# A nanobody on the helix and loops of a muconolactone isomerase domain

The nanobody covered a helical face and its neighbouring loops on a muconolactone isomerase domain-containing protein from an unclassified Chloroflexota bacterium. This surface ran from a nonpolar patch to a cluster of polar and charged side chains. All structures and outcomes here were computed, so every change in binding is a prediction that no experiment has tested.

Target sequence: MQFLVLTKAGTTNLPPQVMLQLVRQTFEMVLEKREPRIKQAFSFAGERAGAFIIEAGSAEELSDIVSNLPFSGVVDVSIHALTTTEQALKTIKNAEQRVAQMAPAMGR

Starting nanobody: QVQLVESGGGLVQSGDSLRLSCTASGRDSSIYLAGWYRQAPGKRRELVADISYNGFAGYADSVKGRFTISRDNTKDTVYLQMNSLKPEDTAVYYCNAFILASRRHYWGKGTQVTVSS

Computed backbone of the complex, before any changes:
Amino acid sequence: MQFLVLTKAGTTNLPPQVMLQLVRQTFEMVLEKREPRIKQAFSFAGERAGAFIIEAGSAEELSDIVSNLPFSGVVDVSIHALTTTEQALKTIKNAEQRVAQMAPAMGR
Amino acid sequence: QVQLVESGGGLVQSGDSLRLSCTASGRDSSIYLAGWYRQAPGKRRELVADISYNGFAGYADSVKGRFTISRDNTKDTVYLQMNSLKPEDTAVYYCNAFILASRRHYWGKGTQVTVSS
Repeated sequence: MQFLVLTKAGTTNLPPQVMLQLVRQTFEMVLEKREPRIKQAFSFAGERAGAFIIEAGSAEELSDIVSNLPFSGVVDVSIHALTTTEQALKTIKNAEQRVAQMAPAMGR
Repeated sequence: QVQLVESGGGLVQSGDSLRLSCTASGRDSSIYLAGWYRQAPGKRRELVADISYNGFAGYADSVKGRFTISRDNTKDTVYLQMNSLKPEDTAVYYCNAFILASRRHYWGKGTQVTVSS
């Protein structure tokens, strides 16, 4: 199961030097592949924010991965469970059929 | 007040190993972030290795594969194992720690490491 994890510089009362150390350590963790369940990582150009693609078998496993990031205490995190576009298409086609079956026959 | 005490420095030959220790003592001395810095005469102080509260370790390129930082939270102690020492590792080594309870960085007084060829 894949998750999109967005991180953004948060409000914290830790000194800037500590924040920068934690961010650097997190980038090093990712680049050195010390957590292999993080499949991709991105920094936003022009923004103090980033994104991770993480594979985890449960929300609990994902929470453990995220909480182990060195900077987890100094960023705001949002988590989005992902599905594939193929699965999303199947869901929409099924919804279209259900709606069509509820509508009167079209004679227009 | 928190105090950091380094130990383990000395004079060694090229290829030898040393283990540095840095112990935090005082009220509420739990280490949040710690690092080892070094300064050779006439040079800027540089980060050698650091370790986060959750144990993630990072290293300067010049010491990767030779040095290992670790921590023992039950003793409020951070270690630097230095293997395959080179003359260019000669410096005063300083421990730095951020203590969350006091919200301050603390520095040790430093310990000399001298590596002869």

Numbering runs sequentially along each chain, without an antibody scheme. Initially, the binder's Tyr32 and Leu33 in CDR1 and Phe98 in CDR3 covered nonpolar target residues around Val18. In CDR2, its Asp50 formed a salt bridge with target Arg24, and its Phe56 lay across target Gln25, Glu28, Met29, Arg34 and Pro70. A script chose the edits, and each round was compared with the parent, the best design up to then.

## The aromatic contacts

Round 1 combined Y53L and F98H, and predicted binding was weaker. The binder's Tyr53 had touched target Leu22 and hydrogen-bonded to Ser72, while its Phe98 had covered target Leu14, Pro15 and Val18. The variant could not be placed reliably. Leucine lacks the hydroxyl and histidine is polar for such a greasy patch, so either might have contributed.

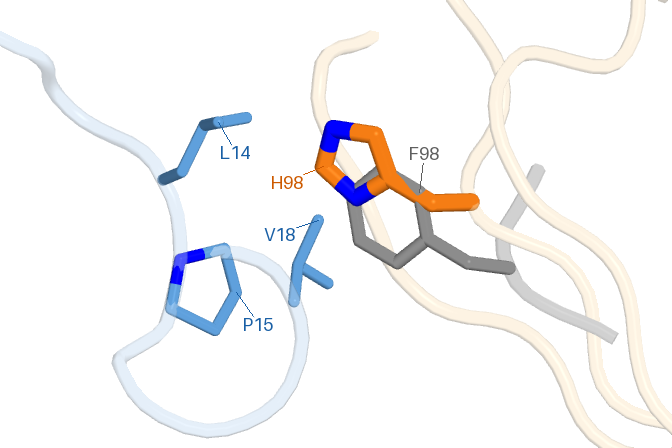
F98H beside target Leu14, Pro15 and Val18, with the old side chain gray, the new one orange and the target's residues blue. In every panel, a dashed line is a polar contact in that particular model; a bond that most other predictions lack is treated as absent in the text.

Round 2 brought Y32W, S52L, F56R and R103L, and the modelled interface deteriorated sharply. No dependable pose emerged. The binder's Arg103 could no longer offer hydrogen bonds to target Asn13, and its positions 32 and 52 grew bulkier. Arginine at 56 also put a positive charge where a ring had rested against target Arg34, possibly causing repulsion.

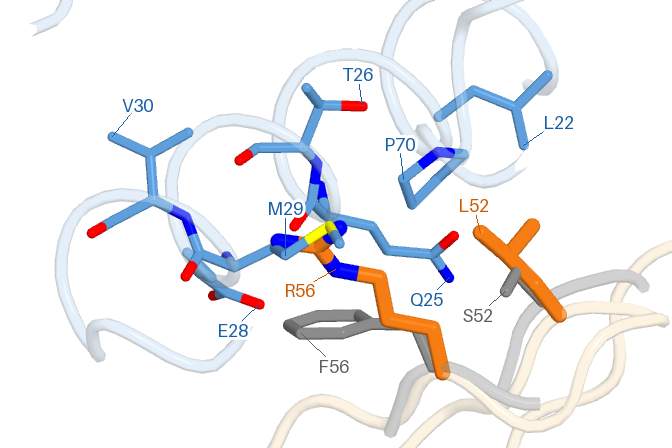
F56R and S52L laid onto the parent's pose, near target Gln25, Glu28, Met29 and Pro70.

With N54H, F56Y and R103E, round 3 gave a poorer predicted binder. The binder's Asn54 had hydrogen-bonded to the backbone of target Asn68, and Glu103 reversed the charge of the side chain that had met target Asn13. The pose was too uncertain to show what replaced those contacts.

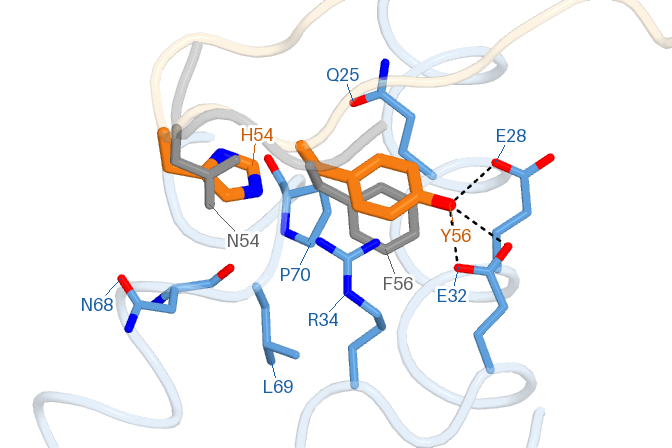
F56Y and N54H with target Gln25, Glu28, Glu32, Arg34, Asn68 and Pro70.

## The polar face of the helix

Round 4 introduced D28F, G58S and N96Q, and the modelled interface improved. The binder's Gly58 had only grazed target Glu28, whereas Ser58 hydrogen-bonded to it, as a small hydroxyl readily does with a carboxylate. The binder's Asp50 also gained a bond to target Gln21. Binder positions 28 and 96 made no consistent contact before or after, so serine was the likeliest contributor, though it was not tested alone. All three edits were carried forward.

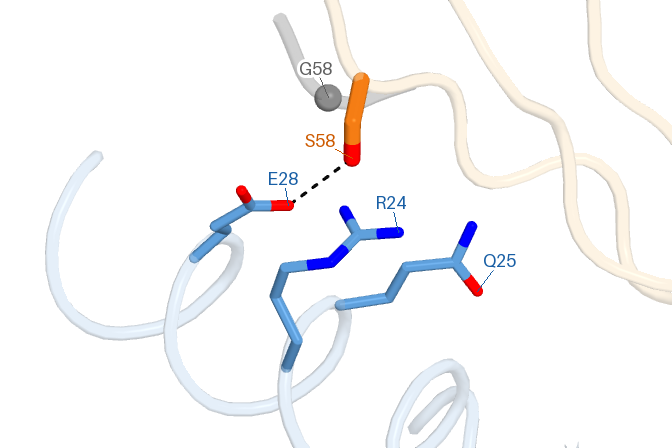
G58S beside target Arg24, Gln25 and Glu28.

Predicted binding weakened in round 5, which paired Y32F with F56Y. The binder's Phe32 kept the contact with target Val18 and added Leu14. Its Tyr56 stopped packing against target Glu28 but hydrogen-bonded to Glu32 and the Met29 backbone, while binder Tyr53 and Asn54 gained bonds to the target's backbone. These apparent gains did not explain the result.

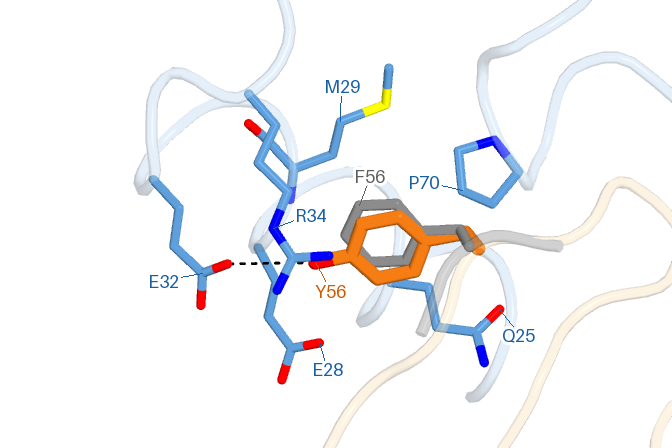
F56Y among target Gln25, Glu28, Met29, Glu32, Arg34 and Pro70.

S58R and F98H made round 6 a much poorer predicted binder, with no trustworthy pose. Arginine might have paired with target Glu28, but it was far longer than the serine bonded there, and target Arg24 lay nearby. Histidine again put a polar ring at the nonpolar patch, and both designs carrying it fared worse.

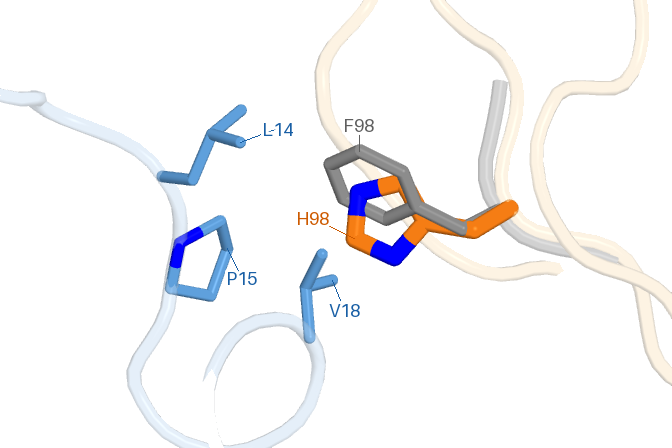
F98H laid onto the parent's pose, against target Leu14, Pro15 and Val18.

Round 7 tried D50W, S52N, S58Q and R103I, and predicted binding was far weaker. The binder's Asp50 had bonded to target Gln21, Gln25 and Arg24, and bulky, uncharged tryptophan could not reproduce that network. The variant also replaced the serine facing target Glu28 and the arginine touching target Asn13. Without a reliable structure, these losses could not be separated.

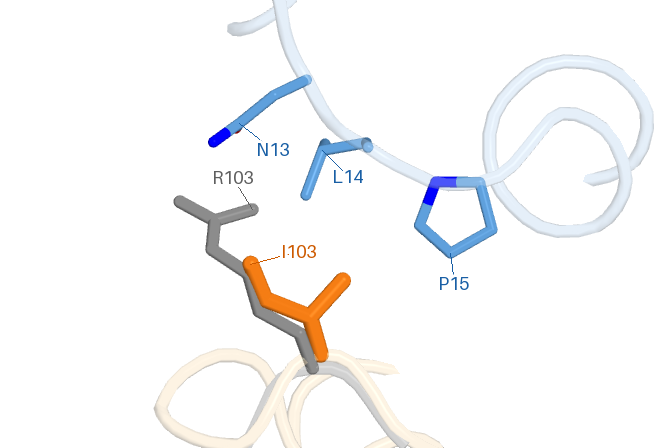
R103I laid onto the parent's pose, near target Asn13, Leu14 and Pro15.

## Between the helix and the Pro70 loop

In round 8, S52A, N54H, F56Y and H105L produced a better predicted binder. The binder's Ser52 had hardly reached target Gln25, whereas Ala52 settled against target Pro70. His54 touched target Asn68 and moved the backbone hydrogen bond from that residue to Ser67. Tyr56 left target Pro70 but still lay along the helix, its hydroxyl bonding to target Glu28 and Glu32. Leu105 traded histidine's bond with target Gln17 for nonpolar contact with Val18.

The binder's Tyr32 also shifted from target Val18 to Leu22 and bonded to the backbone of Pro70 and Gly73, while its Tyr53 lost its contacts. Since F56Y had appeared in two poorer designs, once with N54H, any benefit probably depended on the accompanying residues. All four edits entered the parent.

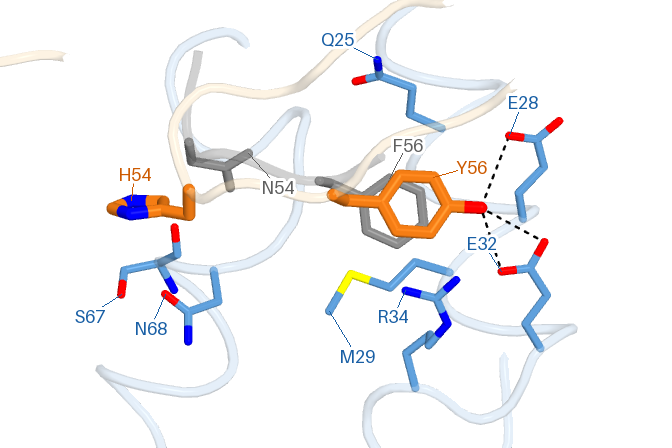
F56Y and N54H with target Gln25, Glu28, Met29, Glu32, Arg34, Ser67 and Asn68.

The modelled interface deteriorated greatly in round 9, under D50G, Y56W, S58D and L100F. No pose was convincing. Binder Gly50 lacked the carboxylate for target Arg24, and Trp56 lacked the hydroxyl for the target's glutamates. Asp58 may have repelled target Glu28, which serine had bonded along with Arg24. The binder's Leu100 had only brushed target Gly73 and Val74.

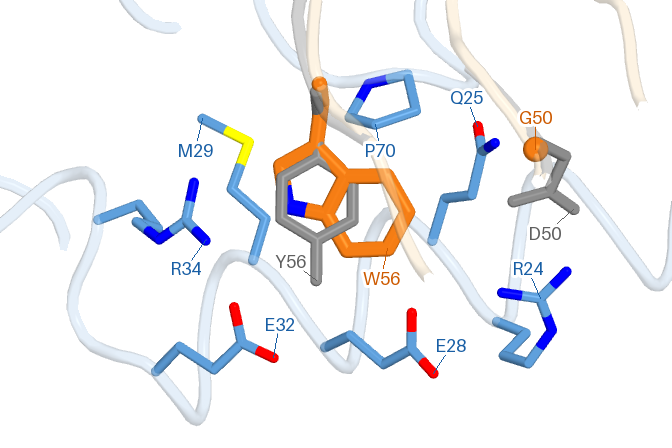
Y56W and D50G laid onto the parent's pose, near target Arg24, Gln25, Glu28, Glu32 and Arg34.

Round 10 tested D50L, Y56V, F98Y and R103N, and predicted binding was again much weaker. The variant's placement was uncertain. Binder Leu50 resembled aspartate in shape but offered nothing to its polar partners, and Val56 was probably too short to span the helix. The other edits added a hydroxyl near the nonpolar patch and shortened the side chain touching target Thr12.

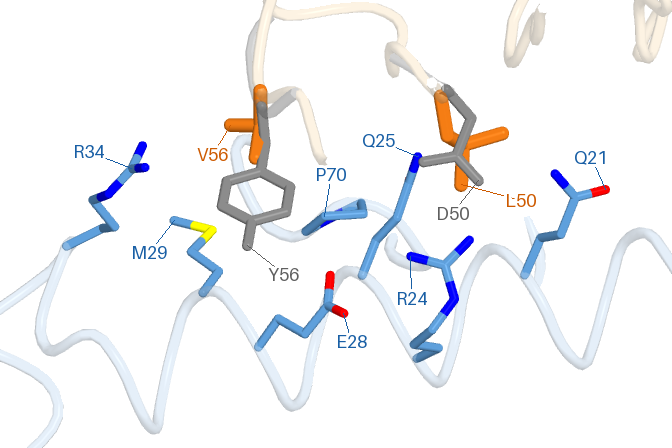
Y56V and D50L laid onto the parent's pose, near target Gln21, Arg24, Gln25, Glu28 and Met29.

Y32F and Y53R left predicted binding essentially unchanged in round 11. The binder's Phe32 lost tyrosine's backbone hydrogen bonds but kept target Leu22 and reached Val74. Its Arg53 bonded to the backbone of target Ser72, where Tyr53 had been idle, and its Arg103 left target Thr12. Gains and losses may have cancelled, and the parent was retained.

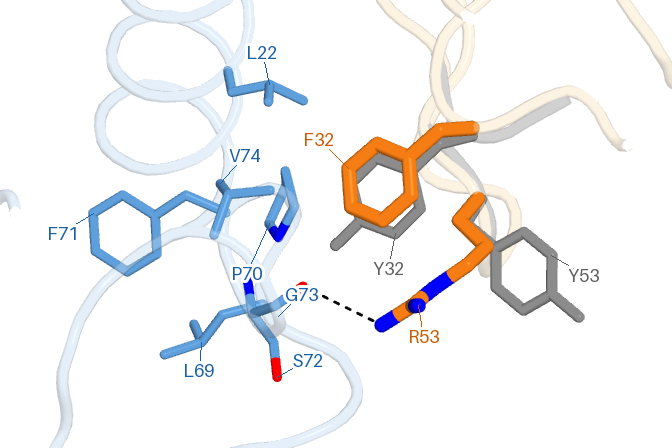
Y32F and Y53R beside target Leu22, Pro70, Ser72, Gly73 and Val74.

Round 12, with Y32K, I51M and A52T, yielded a far poorer predicted binder. The binder's Lys32 bonded to the backbone of target Pro70 and Ser72 but no longer covered Leu22. Met51, like isoleucine, only skimmed target Gln25, while Thr52 touched both Gln25 and Pro70. Binder Asp50 gained a backbone bond to target Gln25, but Tyr56 lost its bond to target Glu28. Lost nonpolar cover and crowding by threonine were plausible causes.

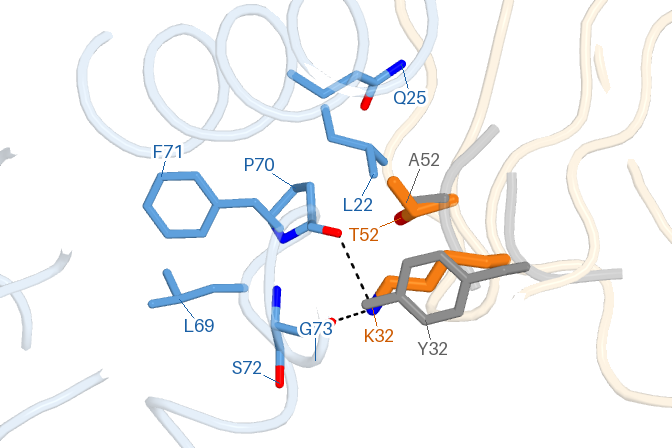
Y32K and A52T near target Leu22, Gln25, Pro70, Ser72 and Gly73.

After L33D, H54Y and F98M in round 13, the modelled interface deteriorated severely and no pose could be trusted. The binder's Leu33 had nestled against target Val18, Gln21 and Leu22, where burying an aspartate would probably be costly. Tyr54 brought more bulk toward target Ser67 and Asn68, and Met98 replaced the flat ring over target Pro15 with a flexible chain.

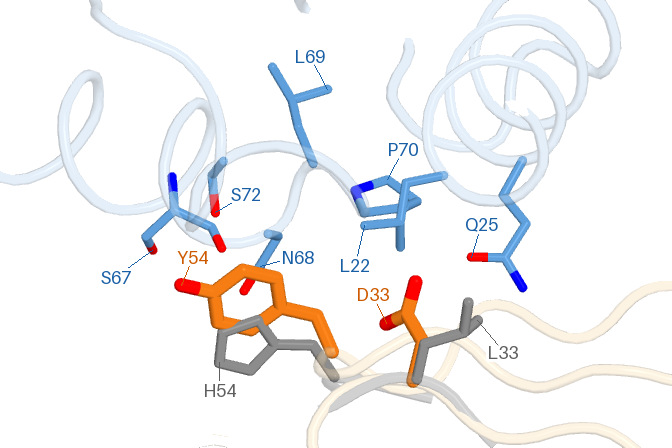
H54Y and L33D laid onto the parent's pose, near target Leu22, Gln25, Ser67, Asn68 and Pro70.

Round 14 combined L33I, D50F, Y56H and S58Q, and predicted binding weakened markedly. The model found no secure arrangement. Isoleucine kept binder position 33 nonpolar, but the other edits replaced the side chains bonded to target Arg24, Glu28 and Glu32. As in every replacement of binder Asp50, the salt bridge became impossible, although other edits always accompanied that loss.

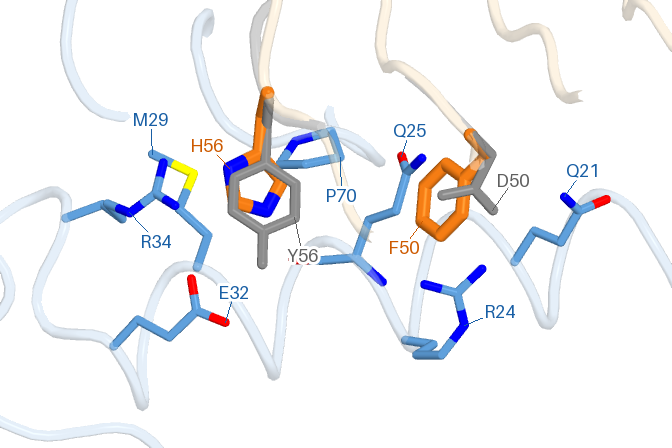
Y56H and D50F laid onto the parent's pose, near target Gln21, Arg24, Gln25, Glu32 and Arg34.

## The rim and centre of the interface

Round 15 paired H54Q with L105E, and predicted binding was stronger. The binder's Gln54 kept histidine's contacts with target Ser67 and Asn68, adding hydrogen bonds to Ser72 and the Leu69 backbone. A flexible amide that both donates and accepts bonds seemed to suit this loop. Binder Glu105 retained leucine's contact with target Val18 and reached Pro15, presumably through its carbon chain. Neither edit was isolated, and both were kept.

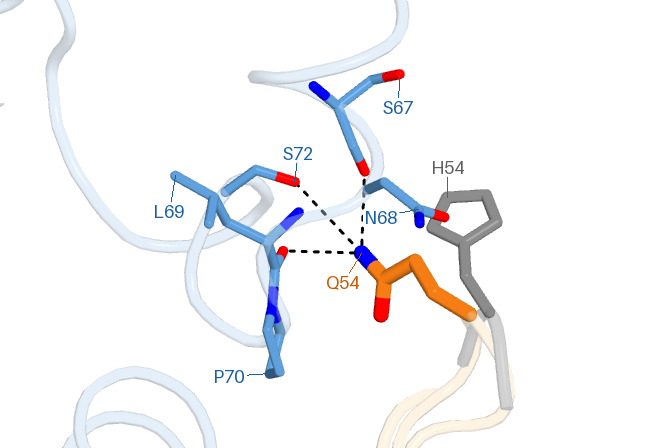
H54Q beside target Ser67, Asn68, Leu69, Pro70 and Ser72.

Y32V, L33V, Y56G and R103Y made round 16 a far poorer predicted binder, whose position remained unresolved. Valines shortened both CDR1 side chains covering target Leu22, glycine removed the ring lying along the helix, and tyrosine replaced the arginine at target Thr12. Much of the complementary surface had probably disappeared.

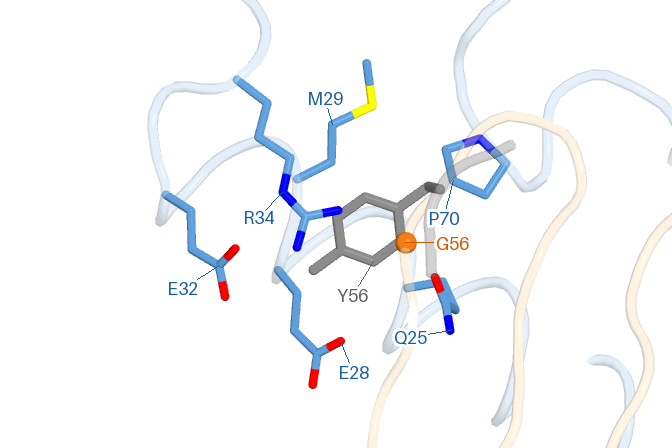
Y56G with target Gln25, Glu28, Met29, Glu32, Arg34 and Pro70.

Round 17 introduced Y32K, L33M, Y56F and R103G, and the modelled interface deteriorated. Binder Met33 and Phe56 preserved their predecessors' packing, but Phe56 could not hydrogen-bond to the target's glutamates. Lys32 again bonded to the loop backbone while leaving target Leu22, and Gly103 gave up target Thr12. The binder's Gln54 also lost its bonds to target Leu69 and Ser72, and its Phe98 slipped off target Pro15. The cost was plausibly spread across these losses.

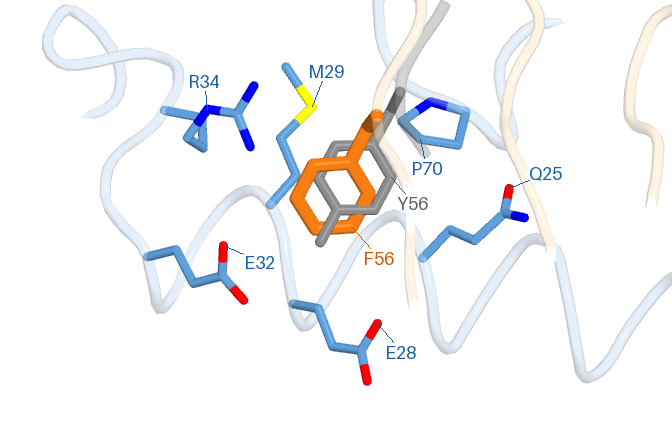
Y56F among target Gln25, Glu28, Met29, Glu32, Arg34 and Pro70.

## What this surface wants

The best design came from round 15. It was a far better predicted binder than the start, with a confidently modelled interface, and carried D28F, S52A, N54Q, F56Y, G58S, N96Q and H105E.

Final nanobody: QVQLVESGGGLVQSGDSLRLSCTASGRFSSIYLAGWYRQAPGKRRELVADIAYQGYASYADSVKGRFTISRDNTKDTVYLQMNSLKPEDTAVYYCQAFILASRREYWGKGTQVTVSS

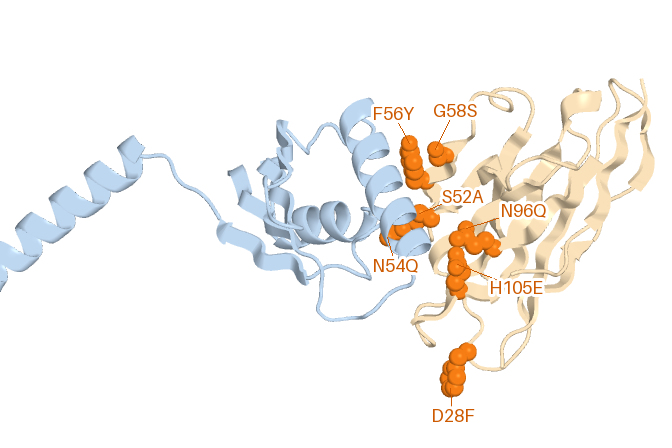
The whole final complex, with the target pale blue, the binder pale orange and side chains that differ from the start as orange spheres.

The predictions favored matching each part of the surface separately, although grouped edits left individual contributions uncertain. The target's Leu14, Pro15, Val18 and Leu22 suited nonpolar cover from binder Leu33, Phe98 and a tyrosine or possibly phenylalanine at 32. The polar helix face suited binder Asp50 at target Arg24, a small hydroxyl at 58, and Tyr56 reaching target Glu28 and Glu32, with binder Tyr37 and Gln96 also bonding to target Gln21. The target's loop suited a small alanine at binder position 52 and a glutamine at 54, while binder position 105 accepted glutamate at the edge of the nonpolar patch.

The predictions disfavored designs that lost the binder's Asp50, enlarged its position 52 or 58, removed the six-membered ring at 32 or 56, or put charged or polar groups at 33 or 98.